The target is a DUF4920 domain-containing protein from Pseudomonadota.

Target sequence: MQRILVSLALFAAIGLAHAGEAVHFGKPLPSTAPVAVADAVAAFDQHAGKPQRFSGRIVEVCQAEGCWMVLEDNGQTARVMFKDHAFLIPKDSSGRAQVGGVLSRKELTPEQVAHLQEDGKGLAVSPVEYRILADGLEIEAGPKS

Starting minibinder sequence: GGLSPREFRRALRLVLRALRQDDPDAIQAAKEEYLVFMSDAQQRRIMRLLREWRRRRARRAAQ

The two are predicted to dock like this:
Amino acid sequence: MQRILVSLALFAAIGLAHAGEAVHFGKPLPSTAPVAVADAVAAFDQHAGKPQRFSGRIVEVCQAEGCWMVLEDNGQTARVMFKDHAFLIPKDSSGRAQVGGVLSRKELTPEQVAHLQEDGKGLAVSPVEYRILADGLEIEAGPKS
Amino acid sequence: GGLSPREFRRALRLVLRALRQDDPDAIQAAKEEYLVFMSDAQQRRIMRLLREWRRRRARRAAQ
């Protein structure tokens, strides 16, 4: 007499466990420890121009099609652009994220500064914008509110 | 906000040239110089061209 094991998995509860998992885009991130955006900018010459792993909080996402985002750390921002248009992210993405990419900076023209100021909420726009050209992104699952 | 019509036409011409050349570095440079300063509507127009370019490249690589 064979007994058939009833595989009544608690899959309904697994939906709650999935809320704690990260979401990944693009290539695997470098295995090195992440560098917070503020620390990377403070030591720009040490961290720029080479593939590294960076961390911060998502504070803005491209509302056209999720084609770039802005990370923030301790008041310092960096704009994350996605290399080769390889992936897009949901327009409502939020929370902490890590990116694998190359840090650089762009010196903005007065006209470019003016364009960004028109879209801002009264915040001053620096004439220097820090950028990360990313080929990989991991968005951490946030706690439930 | 966004680019003026004259600025946008200039940006669009540069993007189209980079796409015709099939040069990823030129495309990336055009995105970095113009895309982030565009309005949402202007960005959507550019993004459509980039998606079409990506699809064409994928088809050629599969041949």

All structures and binding outcomes described here are computed, not measured.

The first trial puts isoleucine in place of the binder's Leu35, a second-helix residue that only grazes the target's Cys67. Predicted binding is weaker, and the starting design remains the incumbent. Ile35 makes no lasting contact with the target, although so small a loss hardly explains the result.

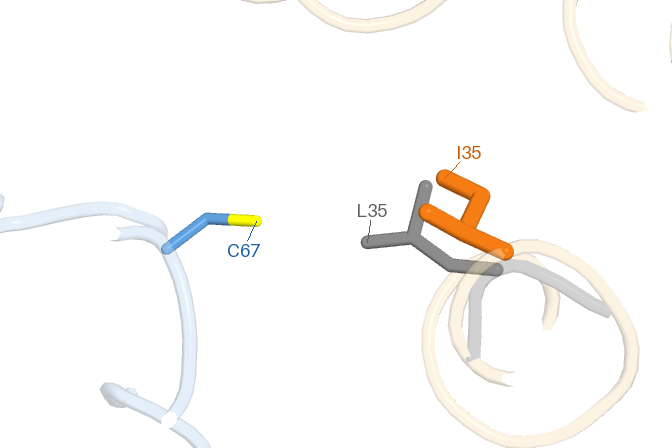
Isoleucine in place of Leu35 near the target's Cys67, with the old side chain gray, the new one orange and target residues blue. Only one of the repeated predictions is pictured each time, with dashes for its possible hydrogen bonds; the description keeps to bonds found in a majority of the models.

The next trial combines glycine in place of Glu32, isoleucine in place of Val36 and lysine in place of Arg44. Glu32 rests on the target's Met81 and hydrogen-bonds through its backbone to Arg131. Val36 sits against the target's Trp68, Arg79 and Met81, and Arg44, in the third helix, meets its Ala64. The set is predicted to be harmless but no better, and is not kept. Gly32 gives up Met81 but keeps the backbone bond, and the other two retain their partners, which probably explains the small effect.

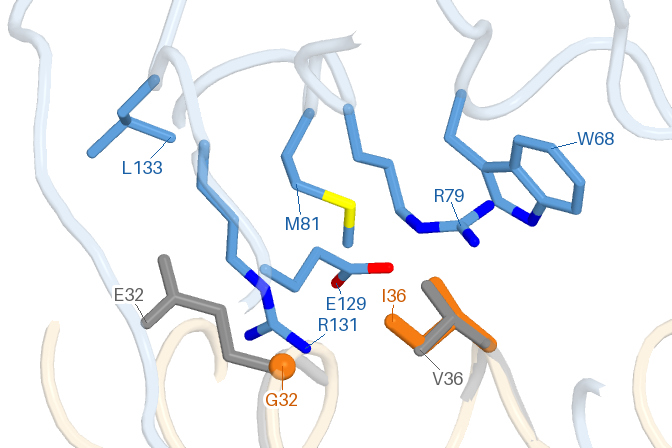
Isoleucine in place of Val36 and glycine in place of Glu32, with target residues including Trp68, Arg79, Met81 and Arg131.

Aspartate in place of the binder's Glu33 shortens a side chain that forms a salt bridge with the target's Lys106. The substitution is predicted to be tolerated, with no gain, so the incumbent stands. Asp33 makes the same bridge, suggesting that either acid can reach the lysine.

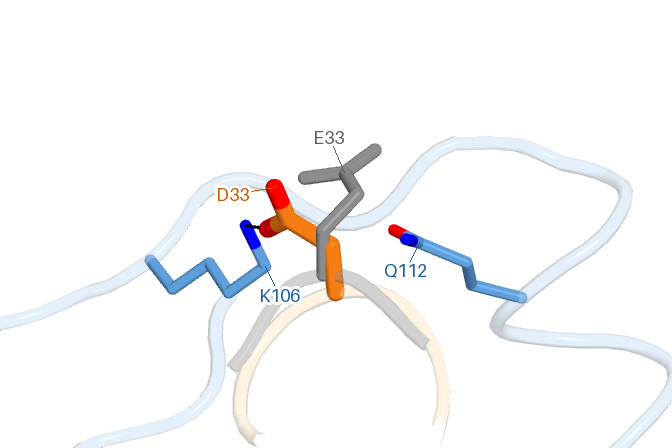
Aspartate in place of Glu33, beside the target's Lys106 and Gln112.

Another trial brings phenylalanine in place of Lys31, isoleucine in place of Val36 and phenylalanine in place of Leu50. Lys31 hydrogen-bonds to the backbone of the target's Phe82, Val36 lies on its Trp68, Arg79 and Met81, and Leu50 leans on its His85. Predicted binding is about the same, and none of the three is adopted. Both phenylalanines settle against His85, and Ile36 keeps valine's contacts. The new packing may offset the lost hydrogen bond.

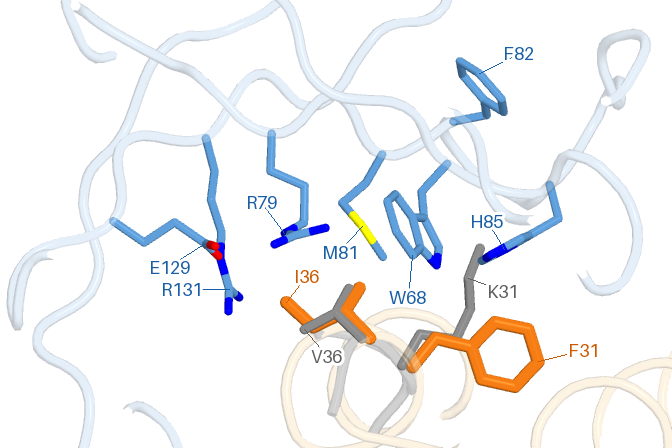
Isoleucine in place of Val36 and phenylalanine in place of Lys31, with target residues including Trp68, Met81, Phe82 and His85.

Aspartate in place of the binder's Glu32 trims the side chain lying on the target's Met81, at the position whose backbone bonds to Arg131. This is predicted to be helpful, and the design becomes the incumbent. Asp32 keeps the backbone bond and leaves Met81, while the binder's Arg54 gains contact with the target's Ala86. A shorter acid may fit more easily here, but the contacts offer no clear explanation.

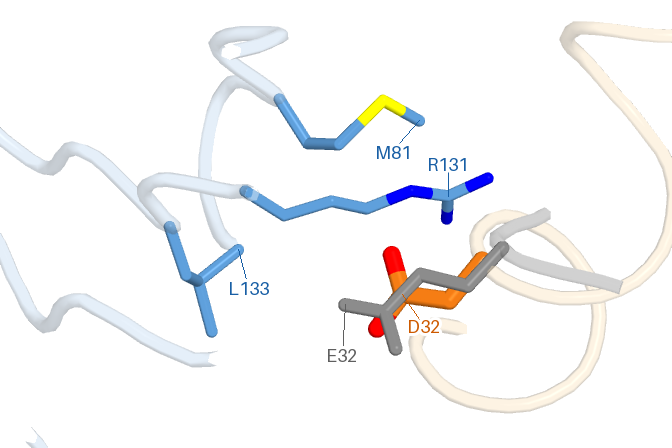
Aspartate in place of Glu32, near the target's Met81, Arg131 and Leu133.

Onto that design go histidine in place of Tyr34, tyrosine in place of Leu50 and alanine in place of Arg54. Tyr34 has no stable contact with the target, and Leu50 touches its His85. Arg54 lies against the target's His85 and Ala86 and hydrogen-bonds to the backbone of Asp84. Predicted binding is stronger, and all three substitutions are carried forward.

His34 also makes no stable contact, while Tyr50 and Ala54 both rest on His85. The binder's Arg57 now forms a salt bridge with the target's Asp84, and its Lys31 adds packing on Met81 and a hydrogen bond to His85. A better fit around this target loop is a plausible cause, though no single substitution can take the credit.

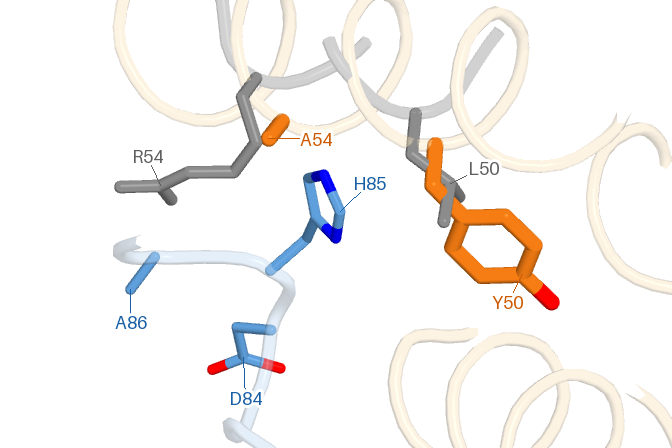
Alanine in place of Arg54 and tyrosine in place of Leu50, by the target's Asp84, His85 and Ala86.

Arginine in place of the binder's Lys31 keeps the charge of a residue that touches the target's Met81 and hydrogen-bonds to His85 and the Phe82 backbone. The substitution is predicted to be severely damaging and is dropped. Arg31 preserves the hydrogen bonds but leaves Met81, and the binder's Trp53, Ala54 and Arg57 lose their contacts with the target's Asp84 and His85. The larger charged group may be hard to accommodate, though the lost contacts alone need not be the cause.

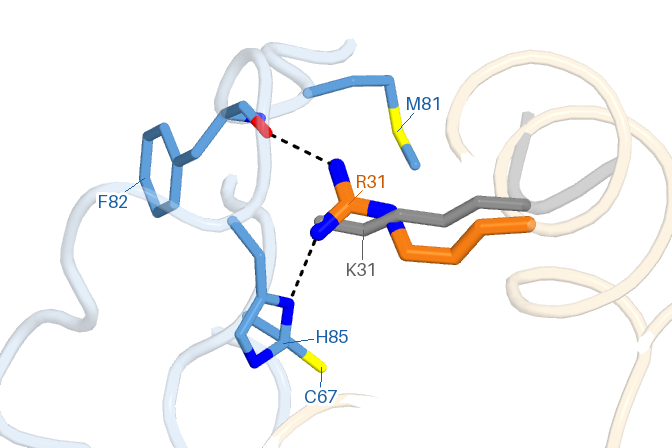
Arginine in place of Lys31, among the target's Cys67, Met81, Phe82 and His85.

In the binder's first helix, aspartate in place of Glu7 alters a residue that hydrogen-bonds to the target's His115 while sitting near the like charge of Glu111. This is expected to hurt, and Glu7 stays. Asp7 has no steady partner, and the binder's Leu3 also slips off His115. The shorter side chain probably cannot reach the histidine.

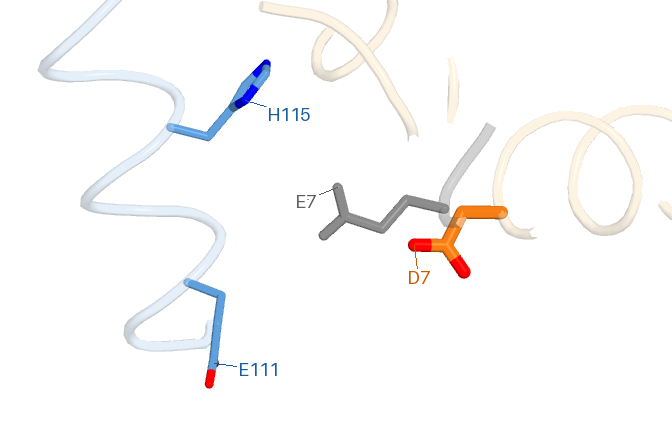
Aspartate in place of Glu7, with the target's Glu111 and His115.

The next trial sets phenylalanine in place of Gln28, leucine in place of Val36 and methionine in place of Gln43. Gln28 hydrogen-bonds to the backbone of the target's Asp84 and touches Leu133. Val36 covers the target's Trp68, Arg79 and Met81, and Gln43 hydrogen-bonds to that same tryptophan. Predicted binding is far weaker, so the incumbent holds. The complex cannot be modelled reliably, leaving no new contacts to interpret. Losing the glutamines' hydrogen bonds could matter, but the blame cannot be divided.

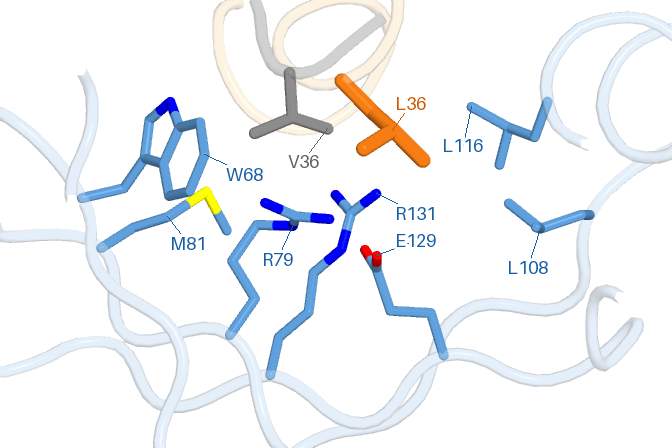
Leucine in place of Val36, with target residues including Trp68, Arg79 and Met81.

Valine in place of Leu3 shrinks a residue in the binder's N-terminal loop that lies on the target's His115. The substitution is predicted to be harmful and is not retained. Val3 still touches His115, while the binder's Met47 loses the target's His85. A smaller side chain may cover the His115 ring less well.

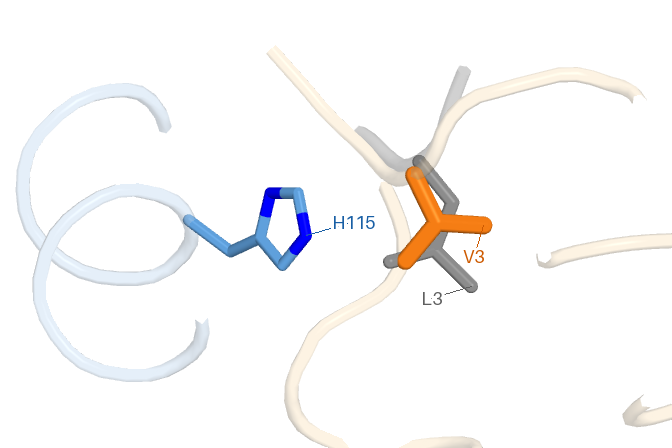
Valine in place of Leu3, against the target's His115.

Glutamine in place of the binder's Glu7 removes the charge near the target's Glu111 from the side chain that bonds to His115. Predicted binding is weaker, and the incumbent is unchanged. Gln7 merely brushes Glu111, its bond to His115 is gone, and the binder's Leu3 again leaves that histidine. Taken with the aspartate result, this suggests that the bond needs both glutamate's reach and its charge, and outweighs any repulsion from Glu111.

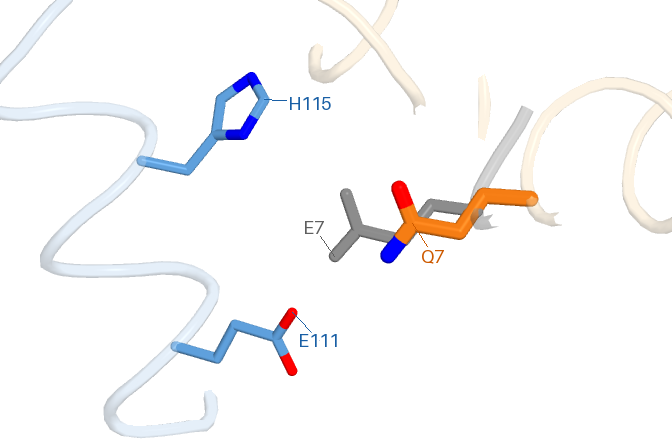
Glutamine in place of Glu7, with the target's Glu111 and His115.

Three second-helix substitutions come together: asparagine in place of Lys31, tyrosine in place of Glu33 and tyrosine in place of Phe37. Lys31 engages the target's Met81, Phe82 and His85, and Glu33 pairs with its Lys106 and hydrogen-bonds to Gln112. Phe37 nestles among the target's Lys106, Leu108, Gln112, His115 and Leu116. The combination is expected to hurt badly and is discarded.

Asn31 holds only His85, and Tyr33 rests on Lys106 with no salt bridge. Tyr37 hydrogen-bonds to the target's Arg131 but keeps only Gln112 and Leu116 of its former neighbors. The lost charge pair and the thinner packing are both plausible causes.

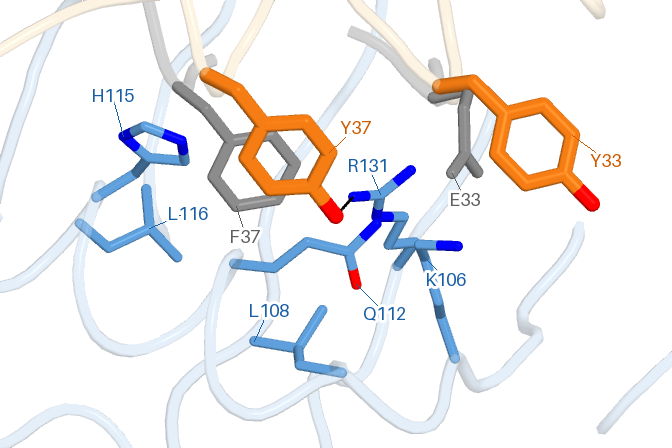
Tyrosine in place of both Phe37 and Glu33, with the target's Lys106, Leu108, Gln112, His115, Leu116 and Arg131.

Glutamate in place of the binder's Gln28 adds a charge to the residue that touches the target's Leu133 and bonds to the Asp84 backbone. The predicted damage is large, and Gln28 stays. Glu28 keeps the bond but loses Leu133 and brings its charge close to that of Asp84. Repulsion is the likely cost, and new salt bridges from the binder's Asp32 to the target's Lys106 and Arg131 do not make up for it.

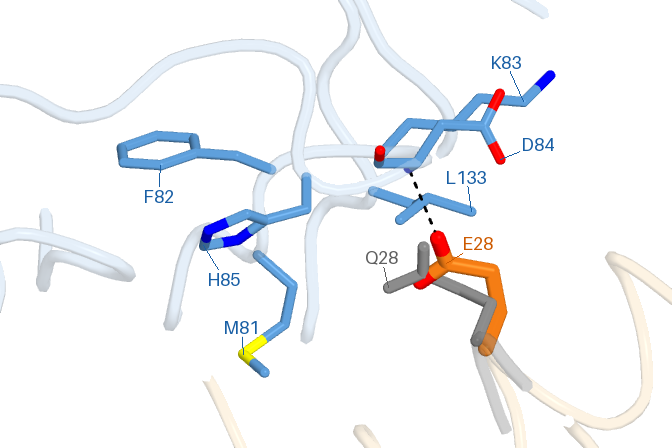
Glutamate in place of Gln28, with target residues including Lys83, Asp84 and Leu133.

A further trial has aspartate in place of Gln28, phenylalanine in place of Val36 and isoleucine in place of Gln43. Gln28 contacts the target's Asp84 backbone and Leu133, Val36 its Trp68, Arg79 and Met81, and Gln43 its Trp68. Together they are predicted to be harmful, and none is kept.

Asp28 also sits near the charge of Asp84, but it retains Leu133 and gains a salt bridge with the target's Lys83, which may soften the penalty. Phe36 trades Met81 for the target's Arg131, and Ile43 rests on the target's Cys62 and Ala64 with no bond to Trp68. Any of the three could contribute.

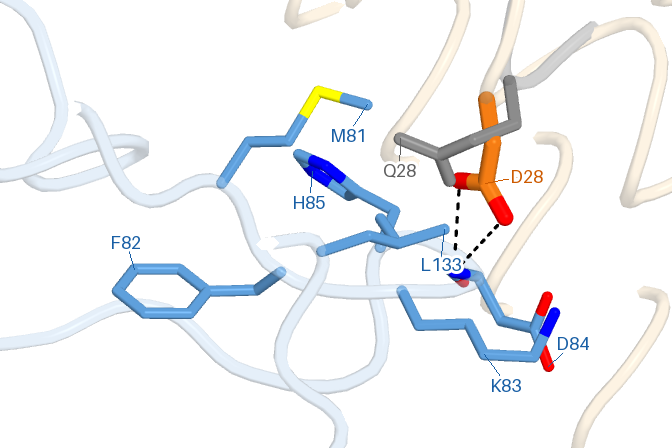
Aspartate in place of Gln28, with target residues including Lys83, Asp84 and Leu133.

Isoleucine in place of the binder's Lys31 removes the amine from a side chain that lies on the target's Met81 and bonds to His85 and the Phe82 backbone. This is predicted to be advantageous and gives a new incumbent. Ile31 packs against His85, while neighbors take over the polar work: the binder's Gln28 bonds to the Phe82 backbone and its Asp32 to His85. The binder's Asp25 also gains a salt bridge with the target's Lys83.

The binder's Trp53, Ala54 and Arg57 lose their contacts just as they do with arginine, so those losses cannot by themselves explain that earlier result. The site seems to suit a compact nonpolar side chain, in keeping with the tolerated trial that includes phenylalanine.

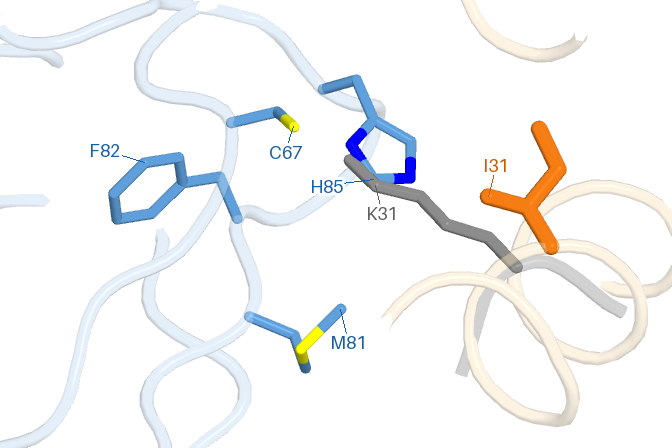
Isoleucine in place of Lys31, among the target's Cys67, Met81, Phe82 and His85.

From that design, a trial introduces valine in place of Leu35, tyrosine in place of Gln43 and proline in place of Arg51. Leu35 now rests on the target's Trp68, Gln43 bonds to that residue and touches Ala64, and Arg51 forms a salt bridge with the target's Glu65. Predicted binding is much weaker, and the set is rejected. Val35 only skims the target, Tyr43 moves to Glu65 and Cys67, and Pro51 has no stable contact. Besides removing the salt bridge, proline may distort the third helix, though its share of the loss is unknown.

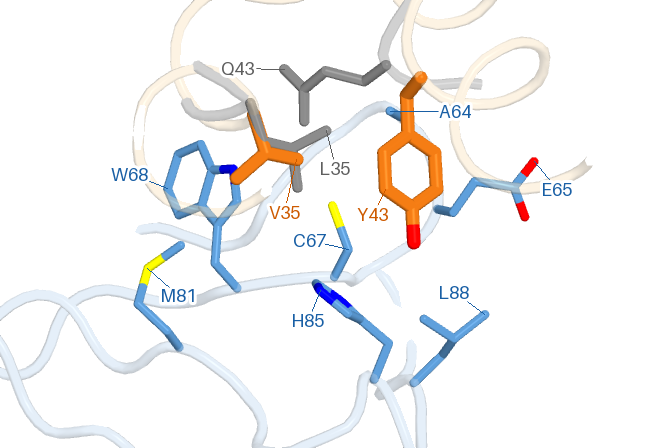
Tyrosine in place of Gln43 and valine in place of Leu35, with target residues including Ala64, Glu65, Cys67 and Trp68.

Isoleucine in place of the binder's Leu3 changes the branching of the side chain on the target's His115. It is predicted to be tolerated without benefit, and Leu3 remains. Ile3 keeps the contact, although the binder's Leu35 and Met47 lose the target's Trp68 and Cys67, respectively. Set beside valine, this suggests that size matters more than branching here.

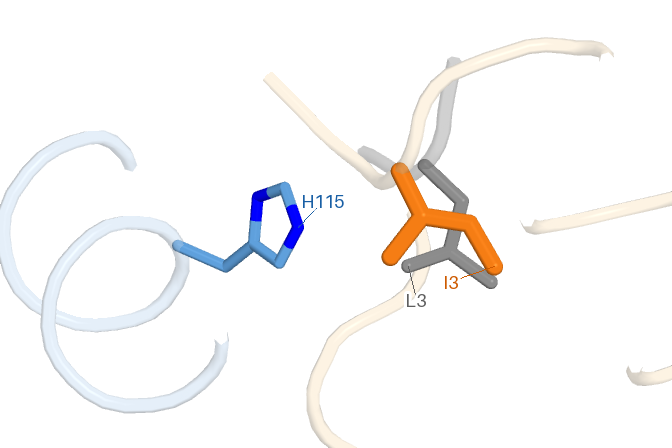
Isoleucine in place of Leu3, against the target's His115.

The best design overall carries Ile31, Asp32, His34, Tyr50 and Ala54. Its interface is modelled with confidence, and its predicted binding is far stronger than that of the starting design.

Final sequence: GGLSPREFRRALRLVLRALRQDDPDAIQAAIDEHLVFMSDAQQRRIMRLYREWARRRARRAAQ

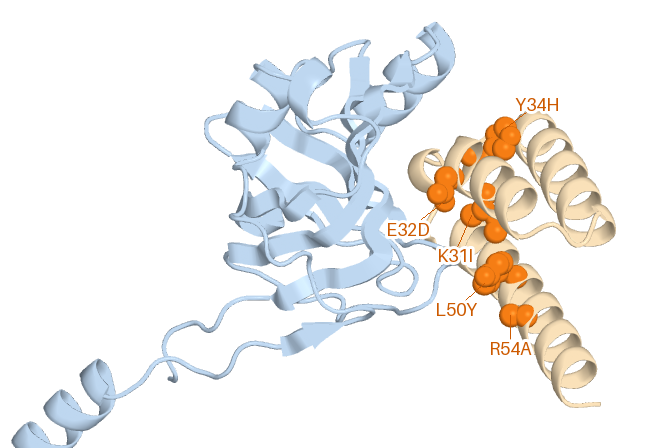
The final complex, with the target pale blue, the binder pale orange and the side chains that differ from the start as orange spheres.

The predictions favor a binder whose second helix lays nonpolar side chains across the target: leucine at 35 on Trp68, valine or isoleucine at 36 on Trp68, Arg79 and Met81, and phenylalanine at 37 by Leu108 and Leu116. Along the target's Phe82 to His85 stretch, they favor neutral glutamine at binder position 28, isoleucine at 31 and aspartate at 32. Tyrosine at 50 also lies there, though it is tested only alongside His34 and Ala54. The target's His115 is best served by glutamate at binder position 7 and leucine or isoleucine at 3, and its Lys106 by either acid at 33.

The binder's Gln43 and Arg51, partners of the target's Trp68 and Glu65, appear worth keeping, although the evidence for them, as for positions 36 and 37, comes only from combined substitutions. The predictions disfavor arginine at 31, an acid at 28 beside the target's Asp84, a shortened or uncharged residue at 7, valine at 3 and isoleucine at 35.